The surface covered by this nanobody lay near the N-terminus of its target, a bacterial cupin type-2 domain-containing protein. It comprised a loop rich in hydrophobic and aromatic residues, an acidic helix and a short strand. Every structure and outcome here reflects how a prediction model saw the interface, and none was measured in a lab.

Target sequence: MEAAVPESRAQEVPAWLHFEIDDVREDRAEHGRPWQEFIRVPDLFTGLYEIPAGGEDRQSPHDADEVYHVLSGRATAVVEGDRIEVGPGSVLFVAKGREHRFVDITEDLSVLVFFATARDERDGG

Starting nanobody: DVQLQESGGGLVQAGGSLRLSCAASGSVSDFLLMGWWRQAPGKEREFVARIGLSGKTYLADSVKGRFTISIDSAENTLALQMNRLKPEDTAVYYCFAYDGDAYWGQGTQVTVSS

Predicted structure:
Amino acid sequence: MEAAVPESRAQEVPAWLHFEIDDVREDRAEHGRPWQEFIRVPDLFTGLYEIPAGGEDRQSPHDADEVYHVLSGRATAVVEGDRIEVGPGSVLFVAKGREHRFVDITEDLSVLVFFATARDERDGG
Amino acid sequence: DVQLQESGGGLVQAGGSLRLSCAASGSVSDFLLMGWWRQAPGKEREFVARIGLSGKTYLADSVKGRFTISIDSAENTLALQMNRLKPEDTAVYYCFAYDGDAYWGQGTQVTVSS
């Protein structure tokens, strides 16, 4: 099995990587899906989530704490029934296991999403 | 599994040019970014250049104006054009590709003689 988790600081991943969101957006568009993950390391993963105006957000609660940063667009975030209008510059924290979704997407929504890796799933913990 | 194969390394006099190529077993358009790192003996591996899907390029300050990174989609290769080479450019040059996982070539030696 070659699908092993990369070692931290191993020869497989440089100490740092530089990304431009335009590159991530093009990668996402080529794959034709709303979500494009582009960073995955043991304690963190990150992706770009994009939904066109009038689109539907069909996500389920995640087993990780997460942070949304709205890069562009306008929508309403619904978290456990509470409604919050979001737009460029909005940052939203959602604790693991909480119901959330974007609704009333009135302008093409582009959101950077960070997930903390759940440590309680490791052996010996 | 992704495989990267470098070519084009060798010995060149200071002031000369070399062109490195990196062939990928998958499509170069499947990678979020590709790039070149280098490592001289006794030194840490260092960033040289990268190119993303949008075509934006970034080069280390030490090589700006001398090196050019590009992707040839028709040939399915990543290239590094190295002009006005200096002895301090002597290193093993590694092709790098990233799609959420990191992939490295085995490296190609570049030696710049004074």

Residues are numbered sequentially along each chain, not by an antibody scheme. At the start, the binder's framework lay against the target's loop, CDR2 met the helix, CDR3 reached the strand, and CDR1 sat by target Phe19. Each step mutated the best design so far, called the parent, and was compared with it.

The first step put lysine in place of Ser54 in the binder's CDR2, and predicted binding was greatly reduced. The serine had rested against target Asp23, hydrogen bonding to it through both backbone and side chain. The variant could not be placed with confidence. A positive charge might seem suited to an acidic helix, but this parent's pose may have left room only for a short side chain.

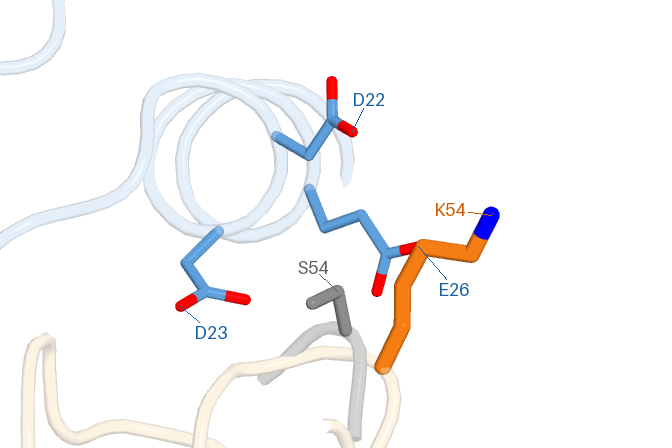
Lysine (orange) in place of Ser54 (gray), with the variant laid onto the parent's pose and target Asp22, Asp23 and Glu26 in blue. The close-ups each come from a single predicted structure, whose polar contacts are dashed; the description keeps to bonds found in a majority of the models.

With phenylalanine in place of Gly52 in CDR2 and glutamine in place of Ala102 in CDR3, the modelled interface deteriorated sharply. The glycine had only grazed target Asp23, while the alanine had packed against target Val13. No reliable pose emerged. Both mutations enlarged small residues, so crowding was plausible, but this step could not separate their effects.

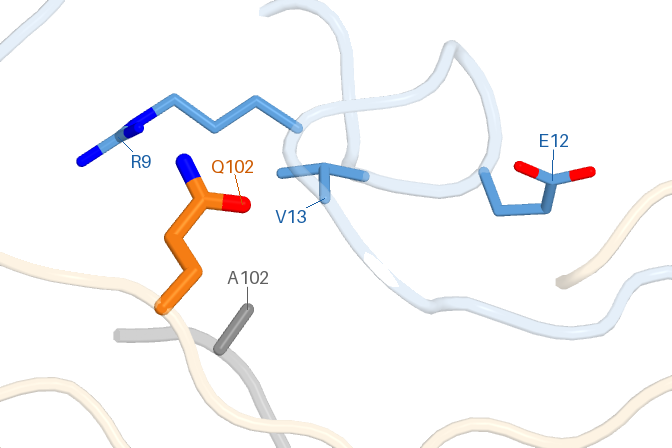
Glutamine in place of Ala102, with target Arg9, Glu12 and Val13.

Glutamate in place of Gly52 made the nanobody far less likely to bind, by the model. There was no trustworthy structure to inspect, but the mutation put an acid where the glycine had brushed another acid, target Asp23. Repulsion may have contributed, though a shortage of space or a need for glycine's flexibility would fit the phenylalanine variant too.

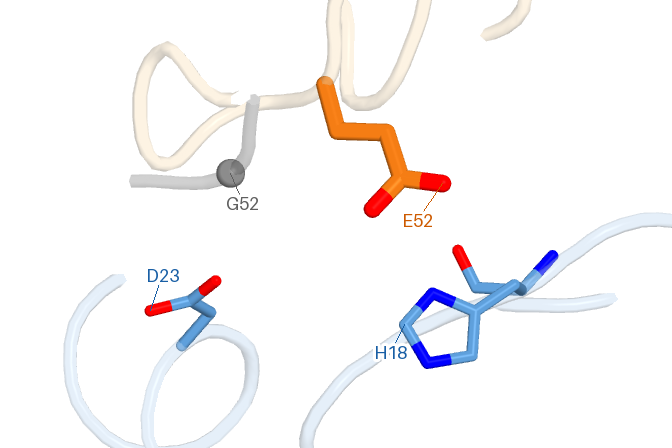
Glutamate in place of Gly52, with target His18 and Asp23.

In CDR1, phenylalanine in place of Leu32 underperformed in silico. The leucine had spanned the target's loop, helix and strand, touching Phe19, Asp23, Val24 and Phe38. The new ring kept both target phenylalanines and reached Glu37, but lost the helix. The smaller, branched side chain apparently suited this junction better.

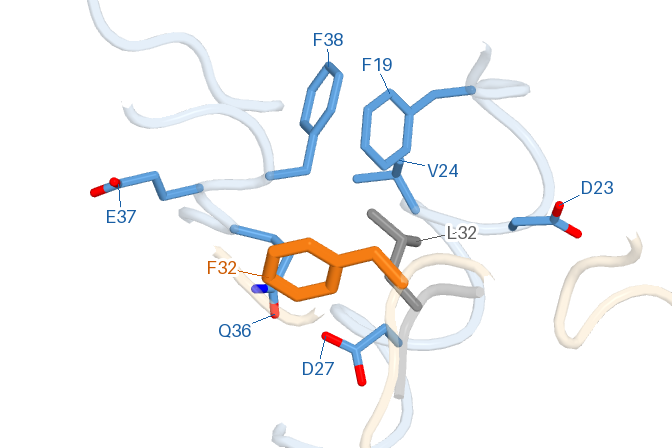
Phenylalanine in place of Leu32, with target Phe19, Asp23, Val24, Glu37 and Phe38.

The next step combined phenylalanine in place of Leu32 with glutamine in place of Leu33, and predicted binding was much reduced. Both CDR1 leucines had packed against target Phe19, and without them the model found no convincing arrangement. The loss exceeded that from the phenylalanine alone, suggesting that the glutamine added a cost in this particular setting.

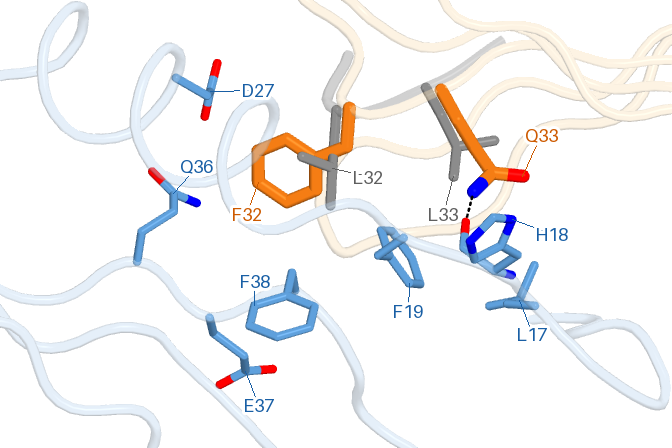
Phenylalanine in place of Leu32 and glutamine in place of Leu33, with target Leu17, His18, Phe19 and Phe38.

Tyrosine in place of Leu32 was predicted to be harmful. It hydrogen bonded to the backbone of target Glu37 and lay against Glu37 and Phe38, but gave up the leucine's contacts with Phe19, Asp23 and Val24. Binder Tyr98 also lost its packing and backbone hydrogen bond with target Phe38, touching Ile39 instead. Both aromatic replacements thus leaned toward the strand and away from the helix, which seemed a poor trade.

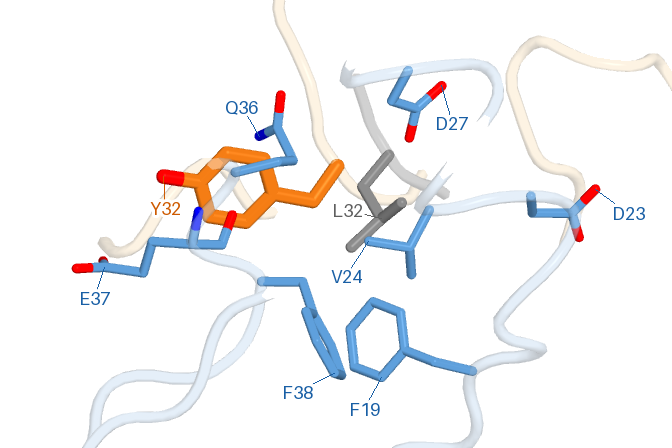
Tyrosine in place of Leu32, with target Phe19, Asp23, Val24, Glu37 and Phe38.

On its own, glutamine in place of Ala102 underperformed badly in silico. The alanine's methyl group had met target Val13, and the variant had no dependable pose. A longer, polar side chain probably fitted this small hydrophobic contact poorly. This mutation alone could account for the earlier paired result, leaving the effect of phenylalanine at binder position 52 unknown.

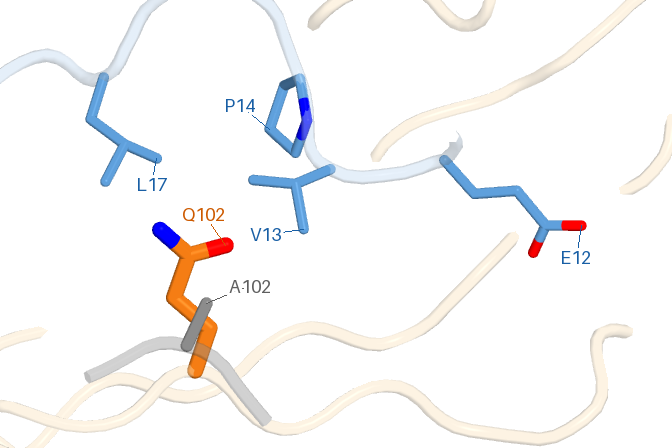
Glutamine in place of Ala102, with target Glu12, Val13, Pro14 and Leu17.

The modelled interface deteriorated with methionine in place of Tyr98 in CDR3.

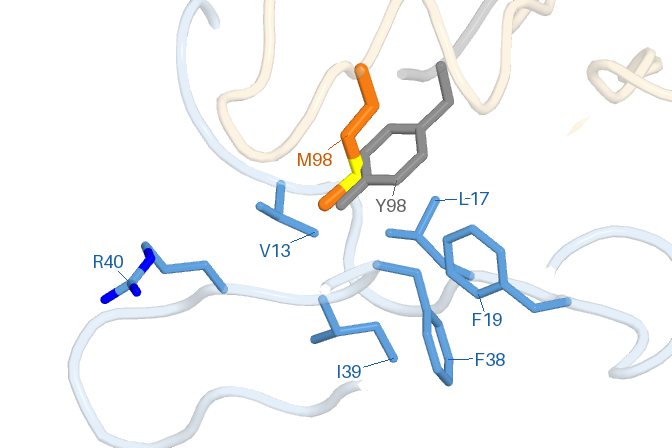
Methionine in place of Tyr98, with target Leu17, Phe19, Phe38, Ile39 and Arg40.

Histidine in place of Tyr58 in CDR2 left predicted binding about unchanged, and the parent was retained. The smaller ring still lay against target His18 and Glu20. The tyrosine's hydrogen bond to Glu20 disappeared, while binder Lys56 gained a contact with that residue. The bond appeared dispensable, or at least easily offset.

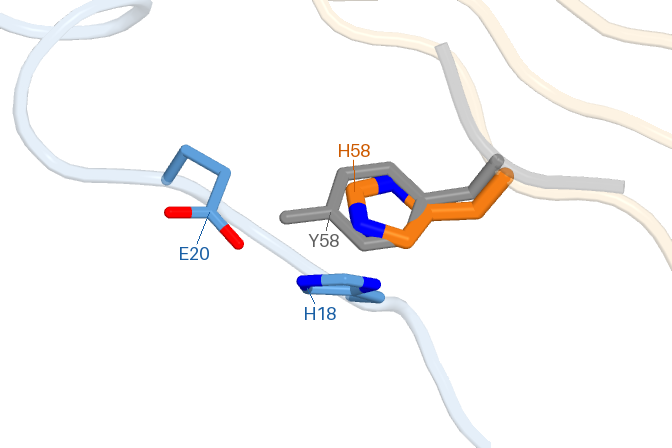
Histidine in place of Tyr58, with target His18 and Glu20.

Arginine in place of Ser54, together with asparagine in place of Asp101 in CDR3, made the design less likely to bind, by the model. The mutations removed the serine that bonded to target Asp23 and the charge that formed a salt bridge with target Arg40. Either loss could have mattered, and the variant's placement was too uncertain to say more.

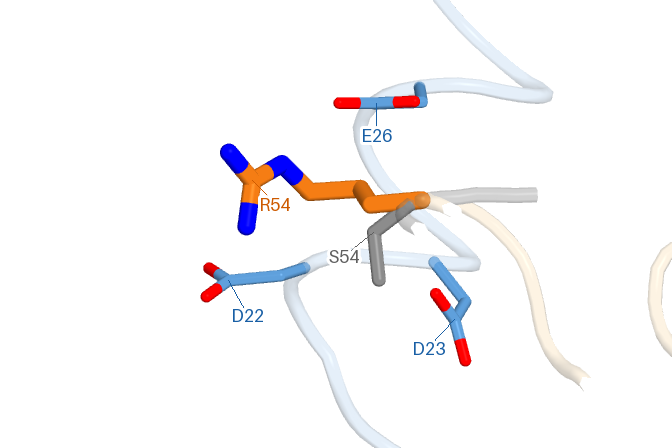
Arginine in place of Ser54, laid onto the parent's pose, with target Asp22, Asp23 and Glu26.

Leucine in place of Tyr98 was predicted to be very harmful, and the model settled on no clear pose. The tyrosine had packed against target Leu17, Phe19 and Phe38 and hydrogen bonded to the Phe38 backbone. Of these contacts, the earlier methionine had kept only Leu17. Hydrophobicity alone seemed insufficient here, probably because the aromatic ring's reach let one side chain bridge loop and strand.

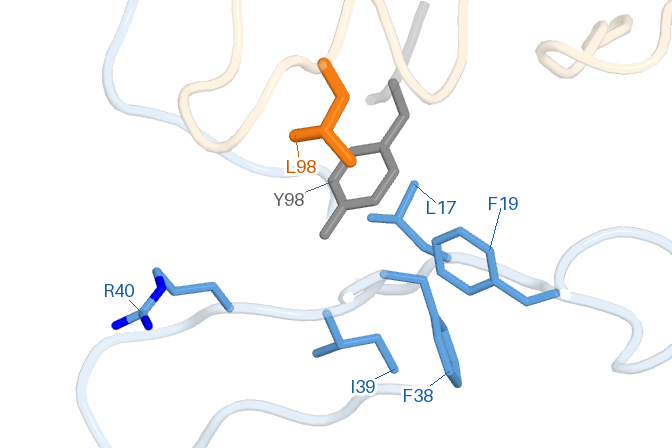
Leucine in place of Tyr98, with target Leu17, Phe19, Phe38, Ile39 and Arg40.

A variant with glutamate in place of Arg50 in CDR2 and leucine in place of Gly100 in CDR3 outperformed the parent in silico, and both mutations were carried forward. The arginine had formed a salt bridge with target Asp23 and a hydrogen bond to the His18 backbone, whereas the glutamate bonded to the His18 side chain. The glycine had scarcely reached target Arg40, but the leucine covered Glu37, Phe38 and Arg40.

The pose also shifted. Binder Trp37 gained target Trp16 and binder Lys56 gained target Asp23, while binder Leu32 lost target Phe19, Val24 and Phe38. Added packing on the strand was a plausible benefit, though this step alone could credit neither mutation.

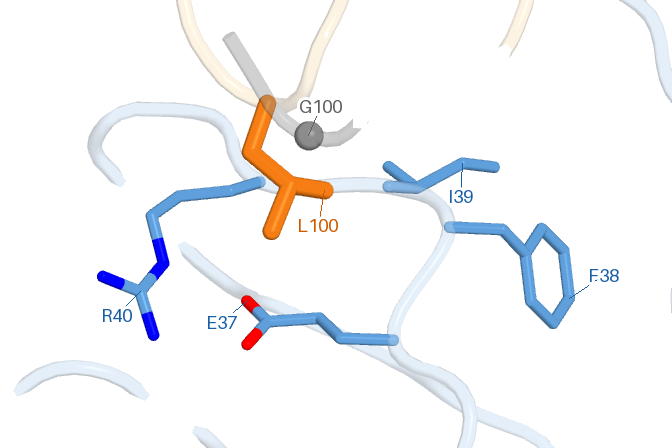
Leucine in place of Gly100, with target Glu37, Phe38, Ile39 and Arg40.

With glutamine in place of Leu33, the modelled interface improved, and this variant became the parent. The glutamine kept the packing against target Phe19 and added a hydrogen bond to the His18 backbone, which a leucine side chain cannot make. Binder Leu32 regained target Phe38 and binder Glu50 settled against His18, although binder Ser54 stopped packing against target Asp23. The glutamine may have taken over the backbone bond vacated by Arg50. Its earlier poor showing had come with Arg50 present and Leu32 mutated.

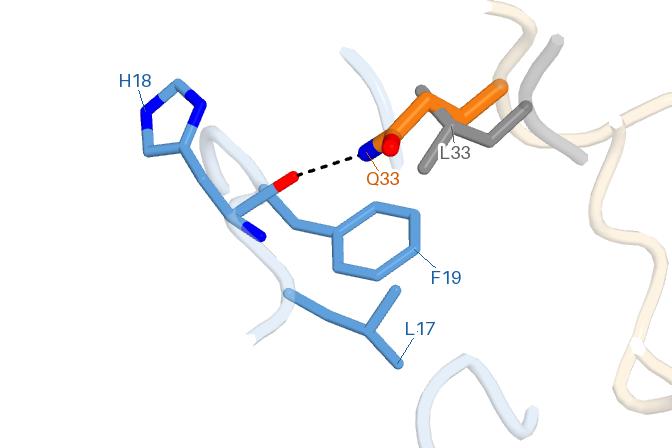
Glutamine in place of Leu33, with target Leu17, His18 and Phe19.

Phenylalanine in place of Tyr103 in CDR3 was predicted to be harmless but no real gain, so it was not kept. The tyrosine had made no consistent contact, and the phenylalanine only skimmed target Ser8, Arg9 and Ala10. The hydroxyl presumably mattered little at this edge of the interface.

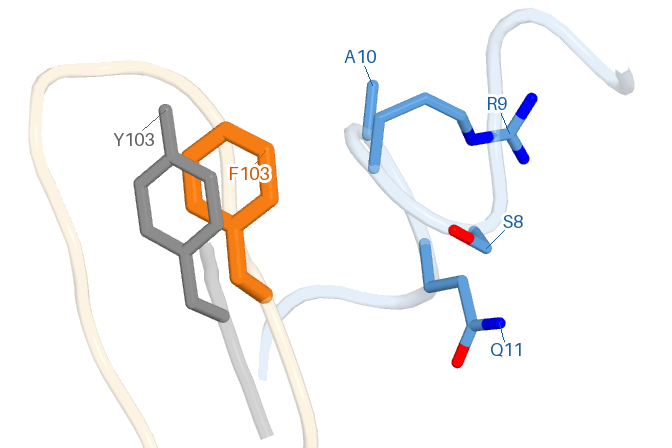
Phenylalanine in place of Tyr103, with target Ser8, Arg9, Ala10 and Gln11.

Lysine in place of Ser54 was tried on the current parent, and predicted binding was improved, so the mutation was kept. The serine's hydrogen bond to target Asp23 gave way to a long side chain that ran past Asp23 and Glu26 and formed a salt bridge with Glu30. Binder Leu53 also gained contacts with target Asp23 and Val24. The same mutation had been strongly disfavored in the starting design. The intervening mutations and shifted pose had probably loosened the serine's hold and opened a path along the acidic helix.

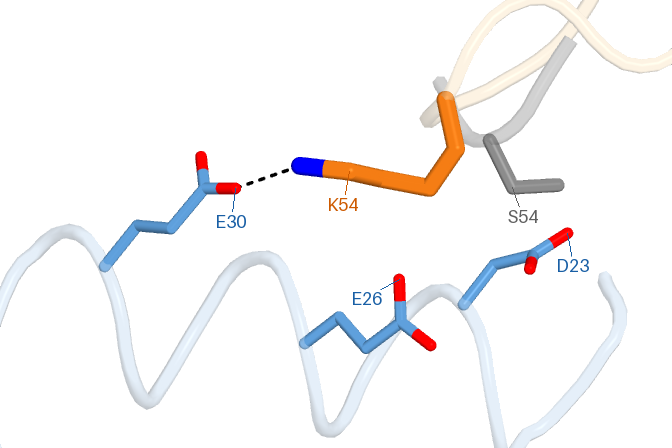
Lysine in place of Ser54, with target Asp23, Glu26 and Glu30.

Glycine in place of Leu100 left the nanobody far less likely to bind, by the model. The leucine had by now been lying across target Glu37, Phe38, Ile39 and Arg40, and the glycine retained only a glancing contact with Arg40. This reversal isolated position 100 and supported the idea that its packing against the strand was important in this parent.

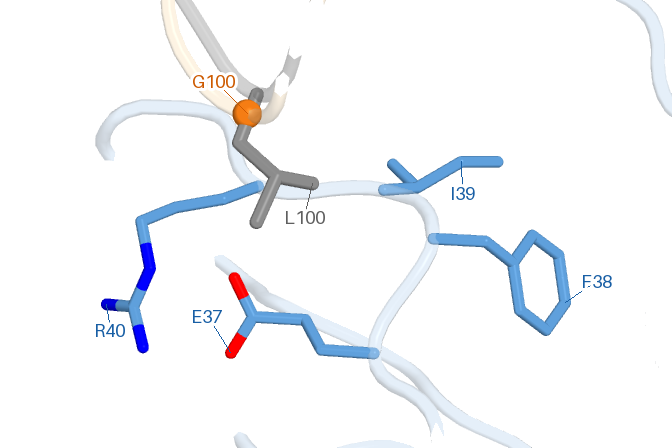
Glycine in place of Leu100, with target Glu37, Phe38, Ile39 and Arg40.

Phenylalanine in place of Leu100 underperformed by a wide margin in silico. The ring still met target Glu37, Phe38 and Arg40 but missed Ile39, while binder Lys54 gained a contact with target Asp27. These modest changes did not explain so large a drop. Leucine's branched shape may simply have fitted the strand better than a flat ring.

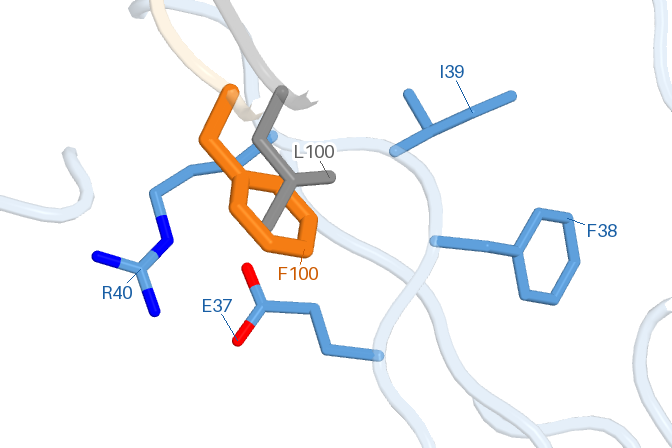
Phenylalanine in place of Leu100, with target Glu37, Phe38, Ile39 and Arg40.

With leucine in place of Tyr58, predicted binding was essentially unchanged, and the parent stayed. The tyrosine at this stage touched only target His18, and the leucine kept that contact while adding Trp16. As with histidine earlier, a side chain able to rest against His18 seemed to be enough.

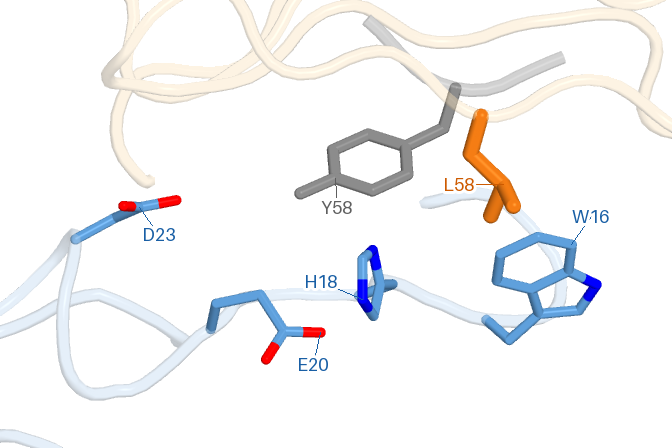
Leucine in place of Tyr58, with target Trp16, His18, Glu20 and Asp23.

The best design overall carried glutamine in place of Leu33, glutamate in place of Arg50, lysine in place of Ser54 and leucine in place of Gly100. It far outperformed the starting nanobody in silico, and its interface was predicted with confidence.

Final nanobody: DVQLQESGGGLVQAGGSLRLSCAASGSVSDFLQMGWWRQAPGKEREFVAEIGLKGKTYLADSVKGRFTISIDSAENTLALQMNRLKPEDTAVYYCFAYDLDAYWGQGTQVTVSS

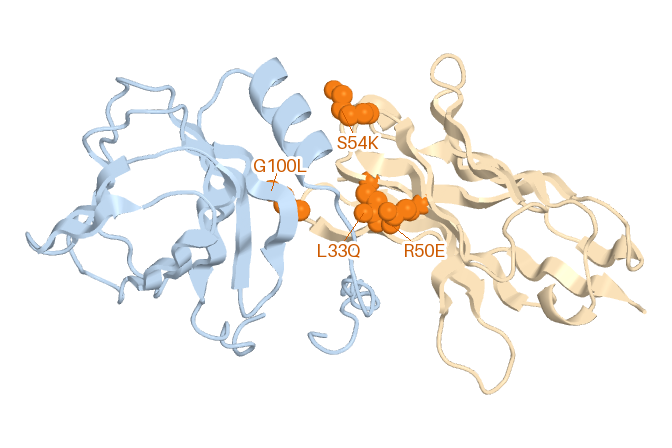
The whole final complex, with the target in pale blue, the binder in pale orange and the side chains that differ from the start as orange spheres.

The predictions favored a binder that engaged strand, loop and helix together. At the target's strand, they favored leucine at binder position 100 and tyrosine at 98, which finally bonded to the backbone of target Arg40 while packing against Leu17 and Phe19. At the loop, they favored hydrogen bonds to target His18 from binder Gln33 and Glu50, though the glutamate was never tested alone. The binder's framework aromatics Trp37, Phe47, Phe96 and Trp104, never varied, covered target Pro14, Trp16 and Leu17. At the acidic helix, lysine was favored at binder position 54, but only in the later background with its shifted pose.

Binder positions 58 and 103 tolerated the replacements tried. The predictions disfavored glycine or phenylalanine at 100 and, in the starting design, aromatic rings at 32, glutamate at 52, methionine or leucine at 98, and glutamine at 102. They therefore supported keeping leucine at 32 and small residues at 52 and 102, and revisiting rejected mutations once the pose had changed.